The target is an IclR family transcriptional regulator domain-containing protein from Burkholderiales.

Target sequence: MQLDRAQVEEAILETRQHGISRTIGQPIPGINAFCAPVFDSAGNLVLGITCMGPEATFDNDWNGRVASPLRACAVEVSRRLGYLEAT

Starting antibody Fv, numbered sequentially along each chain: VH: QVQLKESGPGLVAPSQSLSITCTVSGLRLGFAPFNWVRQPPGKGLEWLGMINADGGADYNSTLKSRLSISKDNSKSQIFLKMNSLQTIDDARYYCVRDYMGLPSLAYWGQGTLVTVSA VL: QAVVTQESALTTSPGETVTLTCRSSTGAITDGHDANWVQEKPDHLFTGLIGATSIRFPGVPARFSGSLIGDKAALTITGAQTEDEAIYFCALLYNDEHVFGGGTKLTVL

Predicted starting complex, target first:
């Protein structure tokens, strides 16, 4: 599965706007997904938590029943790993 | 530690424009969204809008035509501009930072009082 | 436009558990409303407590917790302290806009 530069740049922009990124029917046709970042105590991005499912049944609302708990879960995991926002 | 400090004009004549600056320390601006919120005297809170890490802004839909939010990353500053002020715009204005990109109202400045005098 | 409703005032005593509630005119509050709780102390000192329904922000005492109870969002203070006397606002997210309740004045006697 390959991503081009424009797709990566769009995902970064979405994450800055919404705290998560979303794909609709791409790169896998018929599949929607959200991905939320997790940071460690040093501030490194150490993993992404992904939810995906069939386009017809997957709630793709930025504040829907998939996105909201996923975003909050990733933030809580980061907090438990010791991530702090202060410099 | 993260610190936010608002600086504004104090008094504004009716129909004039308001400009408020939020100066941020302990954090680079490019990493977190910021919100503007106001509290009229003796009243509750009203969200005015926000600016994303990448510079995109969203506004309170009832005030959108009068508001502009921008930032200058090199100065660690966030700006609120509001046009056509009237006495109903009397309030303490706050800049407020999200926690880790959650739509949230986590870190508050001390606020700056703005009075629209007739 | 959605209306967010809170108790106007509540009274508790040191050591007691008190629950403040937040209700939406549009129906049951869900995680998608990203309920926030904010504390106001004299003079105009605001501190964020809770976001995303239940996420406690760094530095907020563990006695503060957020949840959904029935159709409402709730802020629970377990073992209230005298310094918890303040005004508490909830905020709910509608179409990417925060809408505040009227605030609850909590008195601790």
């Amino acid at each position: 599965m390959q991503l081009d530069r424009a797709q990566v740049e769009e995902a970064i922009l979405e994450t800055r706007q919404h705290g998560i990124s979303r794909t609709i029917g791409q790169p896998i046709p018929g599949i929607n997904a959200f991905c939320a970042p997790v940071f460690d105590s040093a501030g490194n991005l150490v993993l992404g938590i992904t939810c995906m499912g069939p386009e017809a049944t997957f709630d793709n609302d930025w504040n829907g029943r998939v996105a909201s708990p996923l975003r909050a879960c990733a933030v809580e995991v980061s907090r438990r790993l010791g991530y702090l926002e202060a410099t | 530690q993260v610190q936010l400090k608002e600086s504004g004009p104090g008094l504004v004549a009716p129909s004039q424009s308001l400009s408020i600056t939020c100066t941020v320390s302990g954090l680079r601006l490019g990493f977190a969204p910021f919100n503007w919120v106001r509290q009229p005297p003796g009243k509750g809170l009203e969200w005015l809008g926000m600016i994303n890490a990448d510079g995109g802004a969203d506004y309170n839909s009832t005030l959108k035509s009068r508001l502009s939010i921008s930032k200058d990353n090199s100065k660690s500053q966030i700006f609120l501009k509001m046009n056509s002020l009237q006495t109903i715009d009397d309030a303490r204005y706050y800049c407020v930072r999200d926690y880790m990109g959650l739509p949230s109202l986590a870190y508050w400045g001390q606020g700056t009082l703005v009075t629209v005098s007739a | 436009q959605a209306v967010v409703t809170q108790e106007s005032a509540l009274t508790t005593s040191p050591g007691e558990t008190v629950t403040l509630t937040c209700r939406s005119s549009t129906g049951a509050i869900t995680d998608g409303h990203d309920a926030n709780w904010v504390q106001e102390k004299p003079d105009h000192l605001f501190t964020g407590l809770i976001g995303a329904t239940s996420i406690r922000f760094p530095g907020v005492p563990a006695r503060f917790s957020g949840s959904l109870i029935g159709d409402k969002a709730a802020l629970t203070i377990t073992g209230a302290q005298t310094e918890d006397e303040a005004i508490y606002f909830c905020a709910l997210l509608y179409n990417d806009e925060h809408v505040f309740g009227g605030g609850t004045k909590l008195t601790v006697l």

All structures and effects on binding described here are computed predictions, not measurements.

## Mutant 1

The first mutant is heavy-chain D54->S + D98->P + L102->W. In the starting design, which is the first template, heavy-chain D54 rests on target L13, heavy-chain D98 grazes target E85, and heavy-chain L102 lies against target R71 and V75. The combination is predicted to be deleterious and is dropped. No reliable binding mode emerges. Tryptophan may be too bulky against the target helix, or proline may distort CDR-H3.

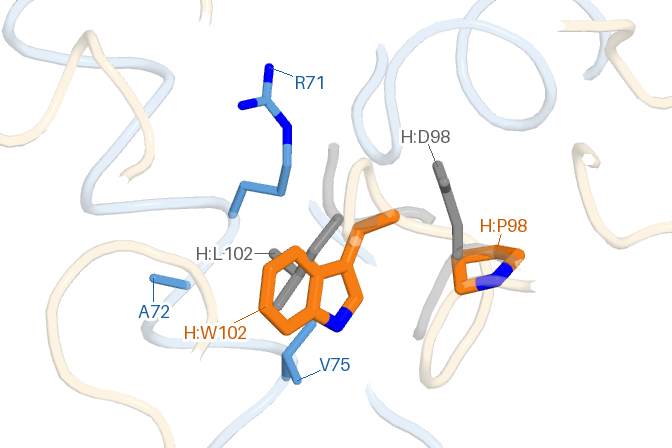
Heavy-chain L102->W + D98->P are overlaid on the template's pose near target R71, A72 and V75, with old side chains gray, new ones orange and target residues blue. Only one of the repeated predictions is pictured each time, with dashes for its possible hydrogen bonds; the description keeps to bonds found in a majority of the models.

## Mutant 2

Heavy-chain L27->F + N52->G are combined with light-chain G32->A. Heavy-chain L27 skims target E85 and T87, heavy-chain N52 packs against target Q17, and light-chain G32 just reaches target N63 and S68. The calculation strongly favors this mutant, which becomes the template.

The new residues themselves make only glancing contact. Elsewhere, heavy-chain F31 settles on target R16 and light-chain I55 on target A72 and V75, while hydrogen bonds from heavy-chain G26 and Y107 to target T87 and E85 are lost. The benefit may come from a resettled interface, and no single change can be credited.

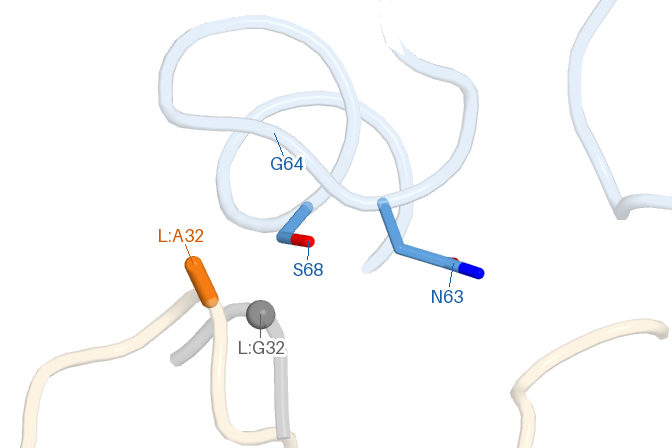
Light-chain G32->A is shown with target N63, G64 and S68.

## Mutant 3

In heavy-chain L29->S + P33->A + D54->V, the old proline and aspartate both lean on target Q17, while the leucine has no lasting contact. The result is a predicted gain, and all three changes are kept.

Heavy-chain S29 and A33 stay clear of the target, but heavy-chain V54 packs against target R16 and Q17. The backbone of heavy-chain V54, G55 and G56 now hydrogen-bonds to that glutamine. A better seating of CDR-H2 around it is a plausible reason, although the valine is not tested alone.

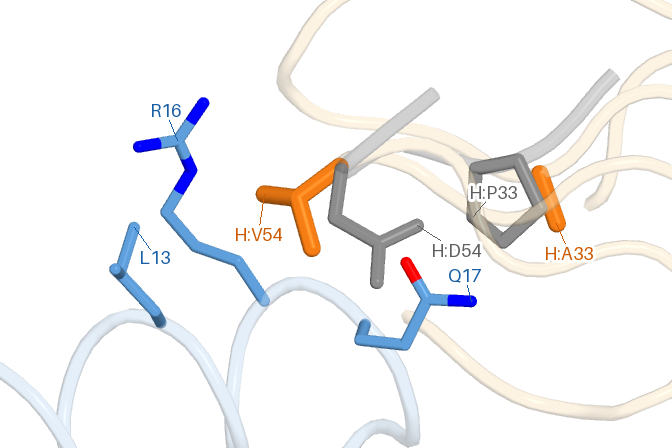
Heavy-chain D54->V + P33->A are shown with target L13, R16 and Q17.

## Mutant 4

Heavy-chain G101->W replaces a CDR-H3 glycine that brushes target H18, G19 and R71. A large loss is predicted, so the glycine stays. The indole does reach target G19, P37, F39, A74 and V75, but heavy-chain G55 loses its hydrogen bond to target Q17. The added contact may come at the price of crowding, or of straining a turn suited to glycine.

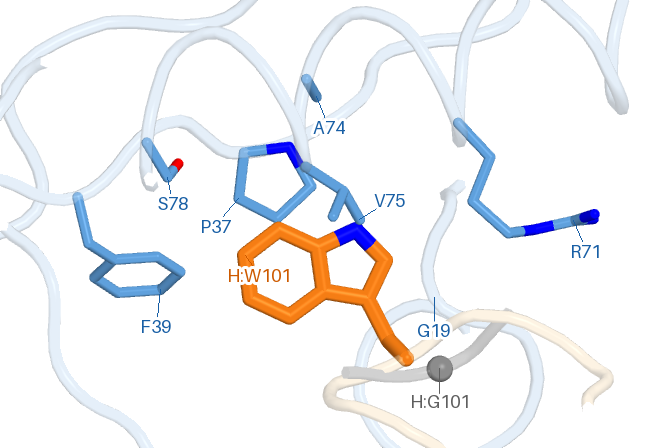
Heavy-chain G101->W is shown among target G19, P37, F39, A74 and V75.

## Mutant 5

Next comes heavy-chain G30->I + A32->G + P103->Q. The backbone of heavy-chain G30 hydrogen-bonds to target R16, the alanine has no steady partner, and the proline grazes target N63 and R71. The set is disfavored by the calculation and discarded.

Heavy-chain Q103 and the G101 backbone gain hydrogen bonds to target N63 and R71, respectively. However, heavy-chain I30 has no stable contact, and light-chain L93 comes off target N63. The new polar bonds may not repay these losses.

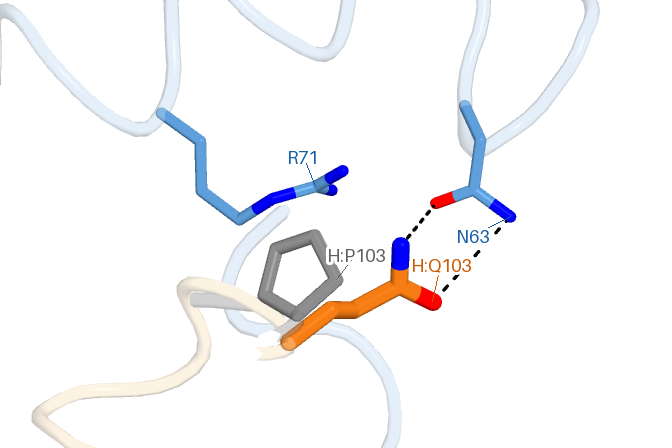
Heavy-chain P103->Q is shown with target N63 and R71.

## Mutant 6

Light-chain D96->L removes a CDR-L3 carboxylate that hydrogen-bonds to target N63 but sits near the like charge of target D61. The change is predicted to be very harmful and is not kept. Leucine hardly reaches target N63, the binder shifts, and heavy-chain G55 loses its bond to target Q17. The aspartate's hydrogen bond seems to matter more than any repulsion it causes.

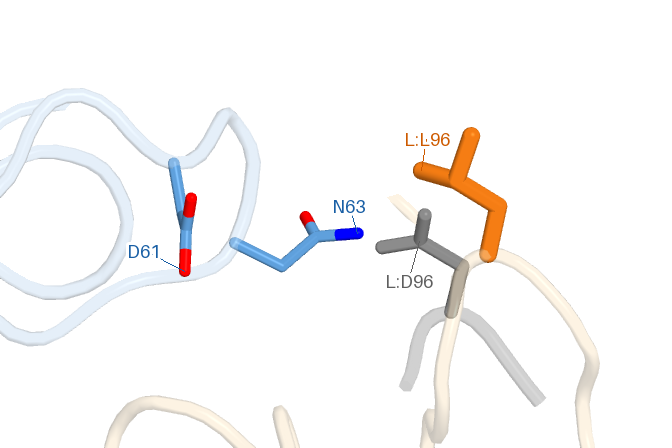
Light-chain D96->L is shown with target D61 and N63.

## Mutant 7

Heavy-chain L102->Y alters the leucine lying on target R71, A72 and V75. It is strongly disfavored, and the template stands. The complex can no longer be modelled with confidence. This helical surface probably accommodates a branched aliphatic group better than a long, rigid ring, which would also fit the tryptophan of mutant 1.

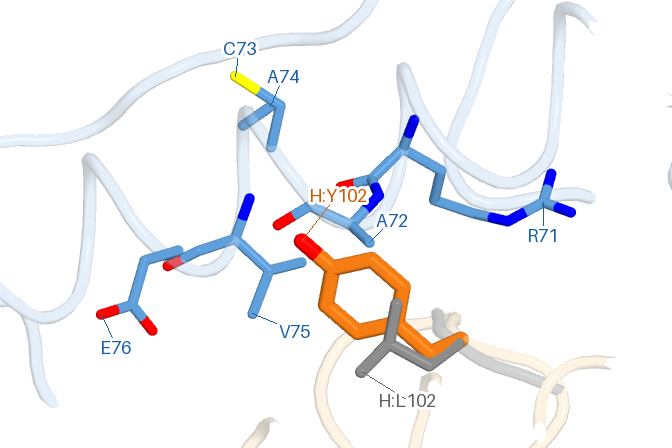
Heavy-chain L102->Y is overlaid on the template's pose beside target R71 through E76.

## Mutant 8

Heavy-chain G52->N + A53->Q + V54->E all fall in CDR-H2. The glycine skims target Q17, while the alanine and valine both pack against target R16 and bond to Q17 through their backbones. The calculation gives a large predicted loss, and none is retained. No dependable pose remains to explain it, but longer polar side chains may keep the loop's backbone away from the target glutamine.

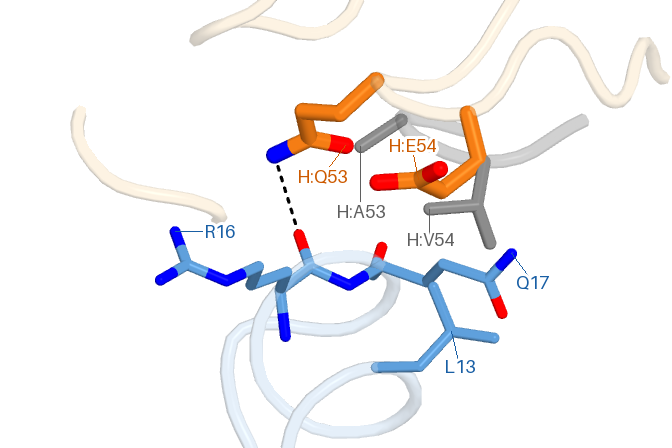
Heavy-chain V54->E + A53->Q are shown with target L13, R16 and Q17.

## Mutant 9

Light-chain I55->M changes a CDR-L2 residue resting on target A72 and V75. It is predicted to be deleterious, so isoleucine remains. Methionine reaches farther along the target helix, to V75, E76 and R79. Heavy-chain R28 and light-chain A32 gain contacts, but heavy-chain A53 leaves target R16 and heavy-chain Y99 leaves target V75. The longer side chain may unsettle the packing elsewhere.

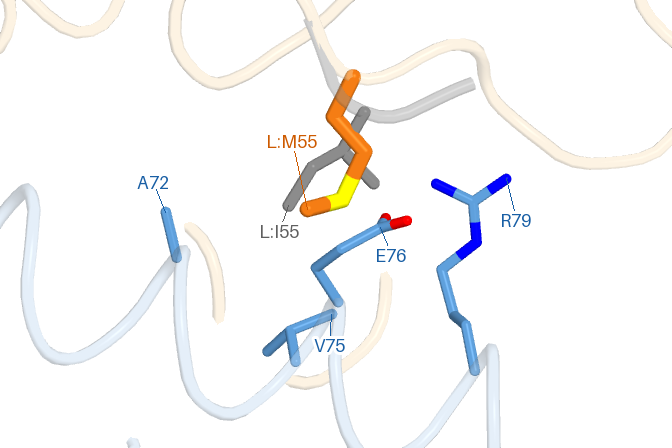
Light-chain I55->M is shown with target A72, V75, E76 and R79.

## Mutant 10

Heavy-chain F34->V shrinks a CDR-H1 residue that makes no lasting contact with the target. The change is predicted to be beneficial and enters the template. Valine makes no such contact either, so the contacts do not explain the gain. An indirect effect on how the loop sits is possible.

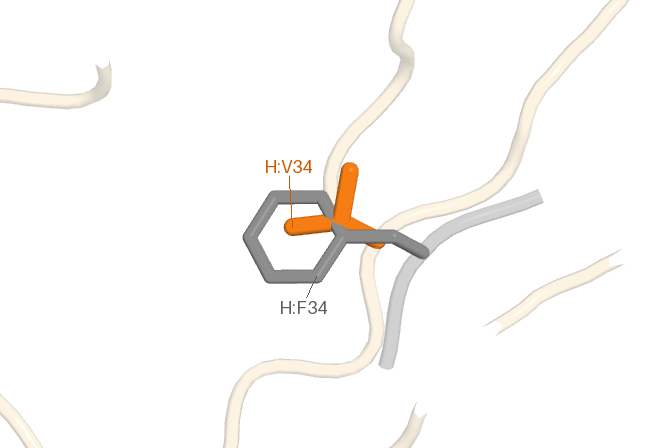
Heavy-chain F34->V is shown, with no target residue near enough to draw.

## Mutant 11

Heavy-chain G56->L + Y99->V come with light-chain D31->Y. Heavy-chain G56 bonds through its backbone to target Q17, heavy-chain Y99 lies against target V75 and E85, and light-chain D31 brushes target S68 and P69. The mutant is predicted to be highly deleterious and is set aside. It yields no trustworthy pose. Losing either the flexible glycine or the aromatic packing could be responsible, as could the added light-chain bulk.

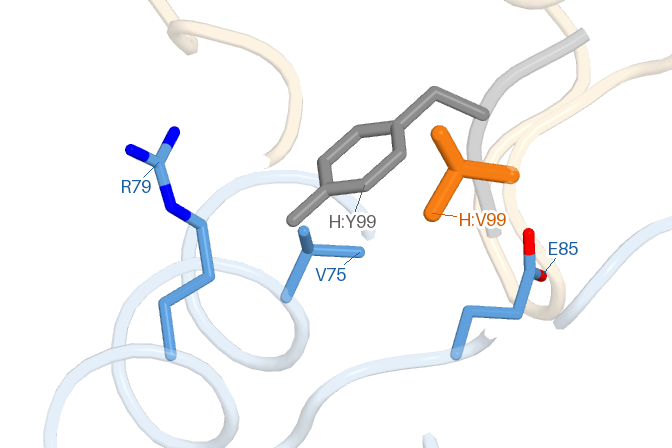
Heavy-chain Y99->V is shown with target V75, R79 and E85.

## Mutant 12

Here heavy-chain P103->E + Y107->H accompany light-chain D34->P. Heavy-chain P103 rests on target R71, heavy-chain Y107 packs against and again hydrogen-bonds to target E85, and light-chain D34 bonds to target S68. The calculation strongly disfavors the set, leaving the template unchanged. The binder finds no convincing placement. Any attraction between the new glutamate and target R71 apparently cannot offset the disruption.

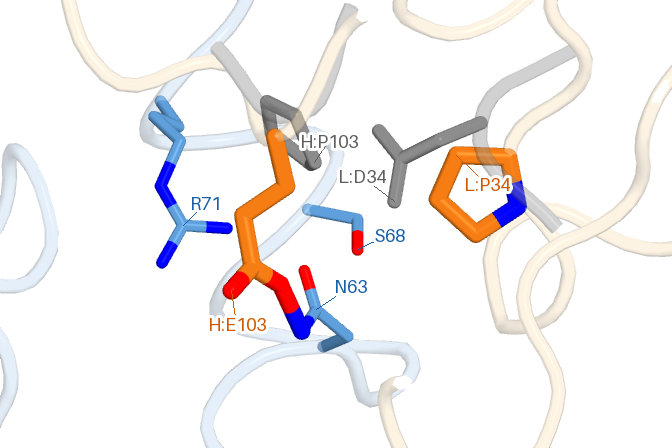
Heavy-chain P103->E and light-chain D34->P are shown with target N63, S68 and R71.

## Mutant 13

Heavy-chain F31->W enlarges a CDR-H1 ring nestled among target T15, R16, P37 and F39. This is predicted to be harmful, and phenylalanine is kept. Tryptophan retains only a light touch on target R16, suggesting that the site has room for a phenyl ring but not an indole.

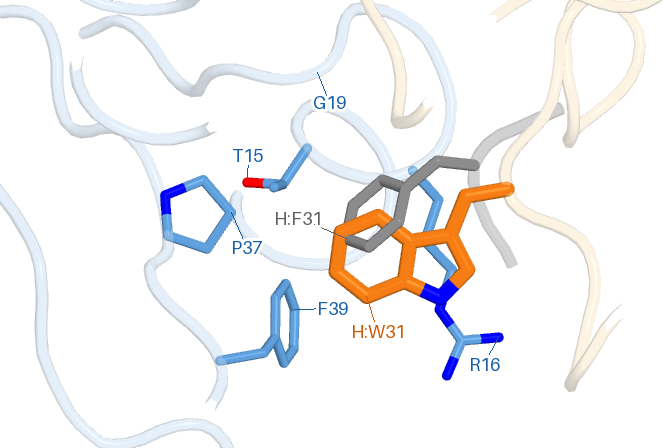
Heavy-chain F31->W is shown with target T15, R16, G19, P37 and F39.

## Mutant 14

The changes are heavy-chain G26->S + R28->K + L102->R. In the current template, the glycine's backbone bonds to target T87 and the leucine covers target R71, A72 and V75. Heavy-chain R28 hydrogen-bonds to the target backbone at S41, L84 and E85, and lies along target Y83, E85 and T87.

A large loss is predicted, and the mutant is dropped. With no reliable pose, the cause is uncertain. Lysine cannot reproduce the spread of hydrogen bonds offered by a guanidinium group, and the new arginine would bring positive charge close to target R71.

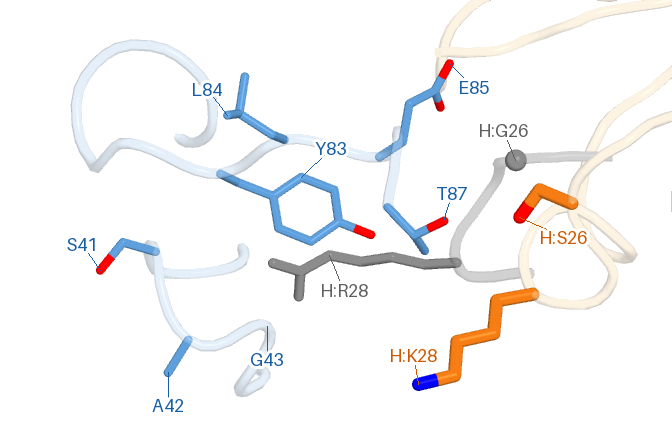
Heavy-chain R28->K + G26->S are overlaid on the template's pose near target S41 through G43, Y83 through E85, and T87.

## Mutant 15

Heavy-chain Y107->F removes the hydroxyl from a CDR-H3 tyrosine that packs against and hydrogen-bonds to target E85. The calculation disfavors it, so tyrosine stays. Phenylalanine only grazes the glutamate, and heavy-chain R28 loses its packing on target T87. The hydroxyl probably helps hold this terminal stretch of the target in place.

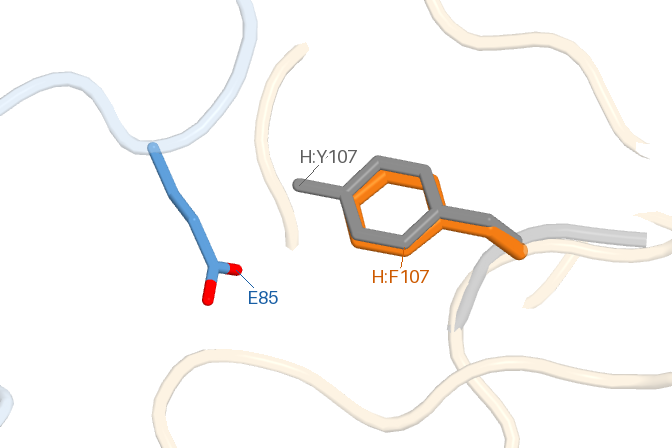
Heavy-chain Y107->F is shown with target E85.

## Mutant 16

Heavy-chain G30->I is now made alone, at a glycine that only skims target R16 in this template. It is predicted to be helpful and is carried forward.

Isoleucine packs against target R16 and F39 and bonds to R16 through its backbone, while heavy-chain S29 gains contact with target E85. The nonpolar side chain likely suits the phenyl ring and the arginine's aliphatic stem. In mutant 5, the accompanying changes or the earlier template may have masked this benefit.

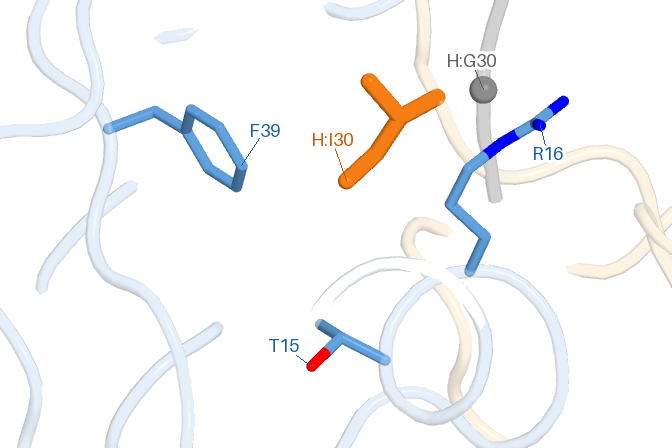
Heavy-chain G30->I is shown with target T15, R16 and F39.

## Mutant 17

Heavy-chain G52->Y is combined with light-chain D31->V + D34->E. The glycine brushes target Q17, light-chain D31 brushes target S68 and P69, and light-chain D34 bonds to target S68. The outcome is a predicted loss, and the template is retained.

Each new residue finds a partner: tyrosine lies on target Q17, valine lies on target P69, and glutamate keeps the serine bond while adding a salt bridge to target R71. Other contacts form too, but heavy-chain I30 loses its bond to target R16 and its packing on F39, and heavy-chain V54 loses its bond to target Q17. These may be worth more than the additions.

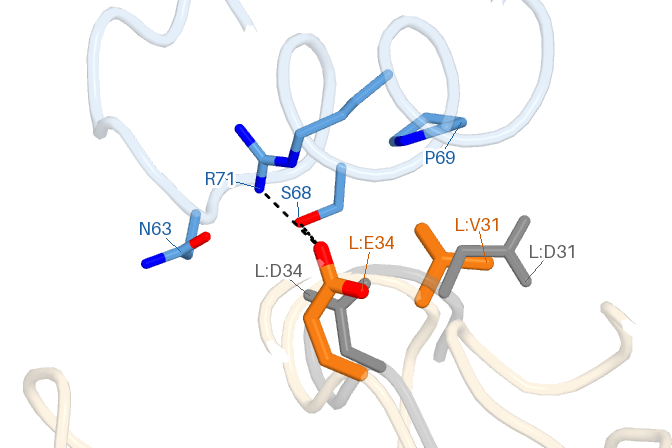
Light-chain D34->E + D31->V are shown with target N63, S68, P69 and R71.

## Mutant 18

Heavy-chain A53->M lengthens a CDR-H2 side chain that touches target R16. It is predicted to be deleterious and is not adopted. Methionine finds no partner beyond the same arginine. Although heavy-chain Y107 regains its bond to target E85, heavy-chain I30 loses its bond to target R16, heavy-chain V54 leaves target L13, and light-chain I55 leaves target E76. The extra length may push neighboring residues away.

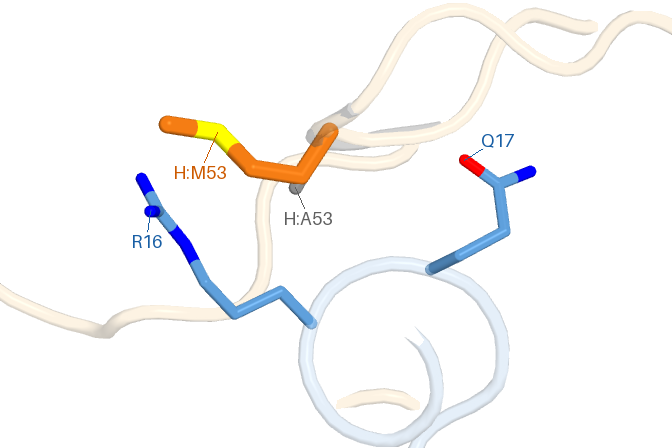
Heavy-chain A53->M is shown with target R16 and Q17.

## The resulting design

Mutant 16 is the best design overall, with a confidently modelled interface and a large predicted gain over the start. It carries heavy-chain L27->F + L29->S + G30->I + P33->A + F34->V + N52->G + D54->V and light-chain G32->A.

Final sequence: VH: QVQLKESGPGLVAPSQSLSITCTVSGFRSIFAAVNWVRQPPGKGLEWLGMIGAVGGADYNSTLKSRLSISKDNSKSQIFLKMNSLQTIDDARYYCVRDYMGLPSLAYWGQGTLVTVSA VL: QAVVTQESALTTSPGETVTLTCRSSTGAITDAHDANWVQEKPDHLFTGLIGATSIRFPGVPARFSGSLIGDKAALTITGAQTEDEAIYFCALLYNDEHVFGGGTKLTVL

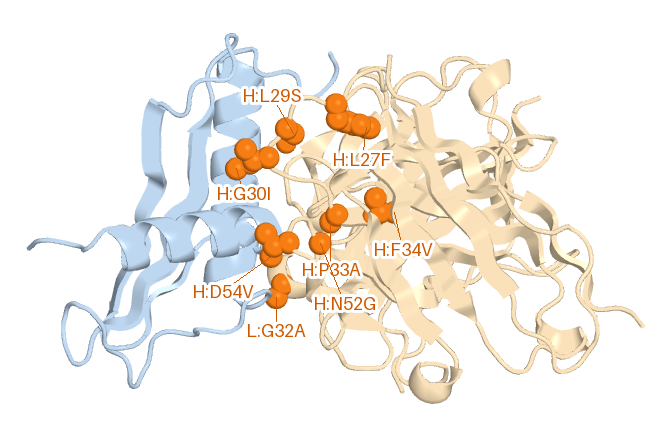
The final complex is shown with the target pale blue, the binder pale orange and side chains that differ from the start as orange spheres.

## What the target wants

The predictions favor nonpolar side chains of matched size: heavy-chain I30 and F31 against target R16 and F39, and heavy-chain L102 and light-chain I55 along the target helix bearing V75. Around target Q17 they favor a compact heavy-chain loop of G52, A53, V54, G55 and G56, whose backbone supplies the hydrogen bonds, though this evidence comes mostly from combined changes.

In the modelled complex, the target's terminal stretch is held by the heavy-chain G26 backbone, heavy-chain R28 and M100, and a salt bridge from heavy-chain R97 to target E85. Light-chain D34 bonds to target S68. Single changes support an aspartate at light-chain 96 facing target N63, a valine at heavy-chain 34 away from the interface, and a tyrosine at heavy-chain 107, even though its hydrogen bond comes and goes.

The predictions disfavor larger or longer side chains at heavy-chain 31, 53, 101 and 102 and at light-chain 55, the removal of polar groups that hydrogen-bond to the target, and new contacts made at the expense of the backbone bonds to target R16 and Q17.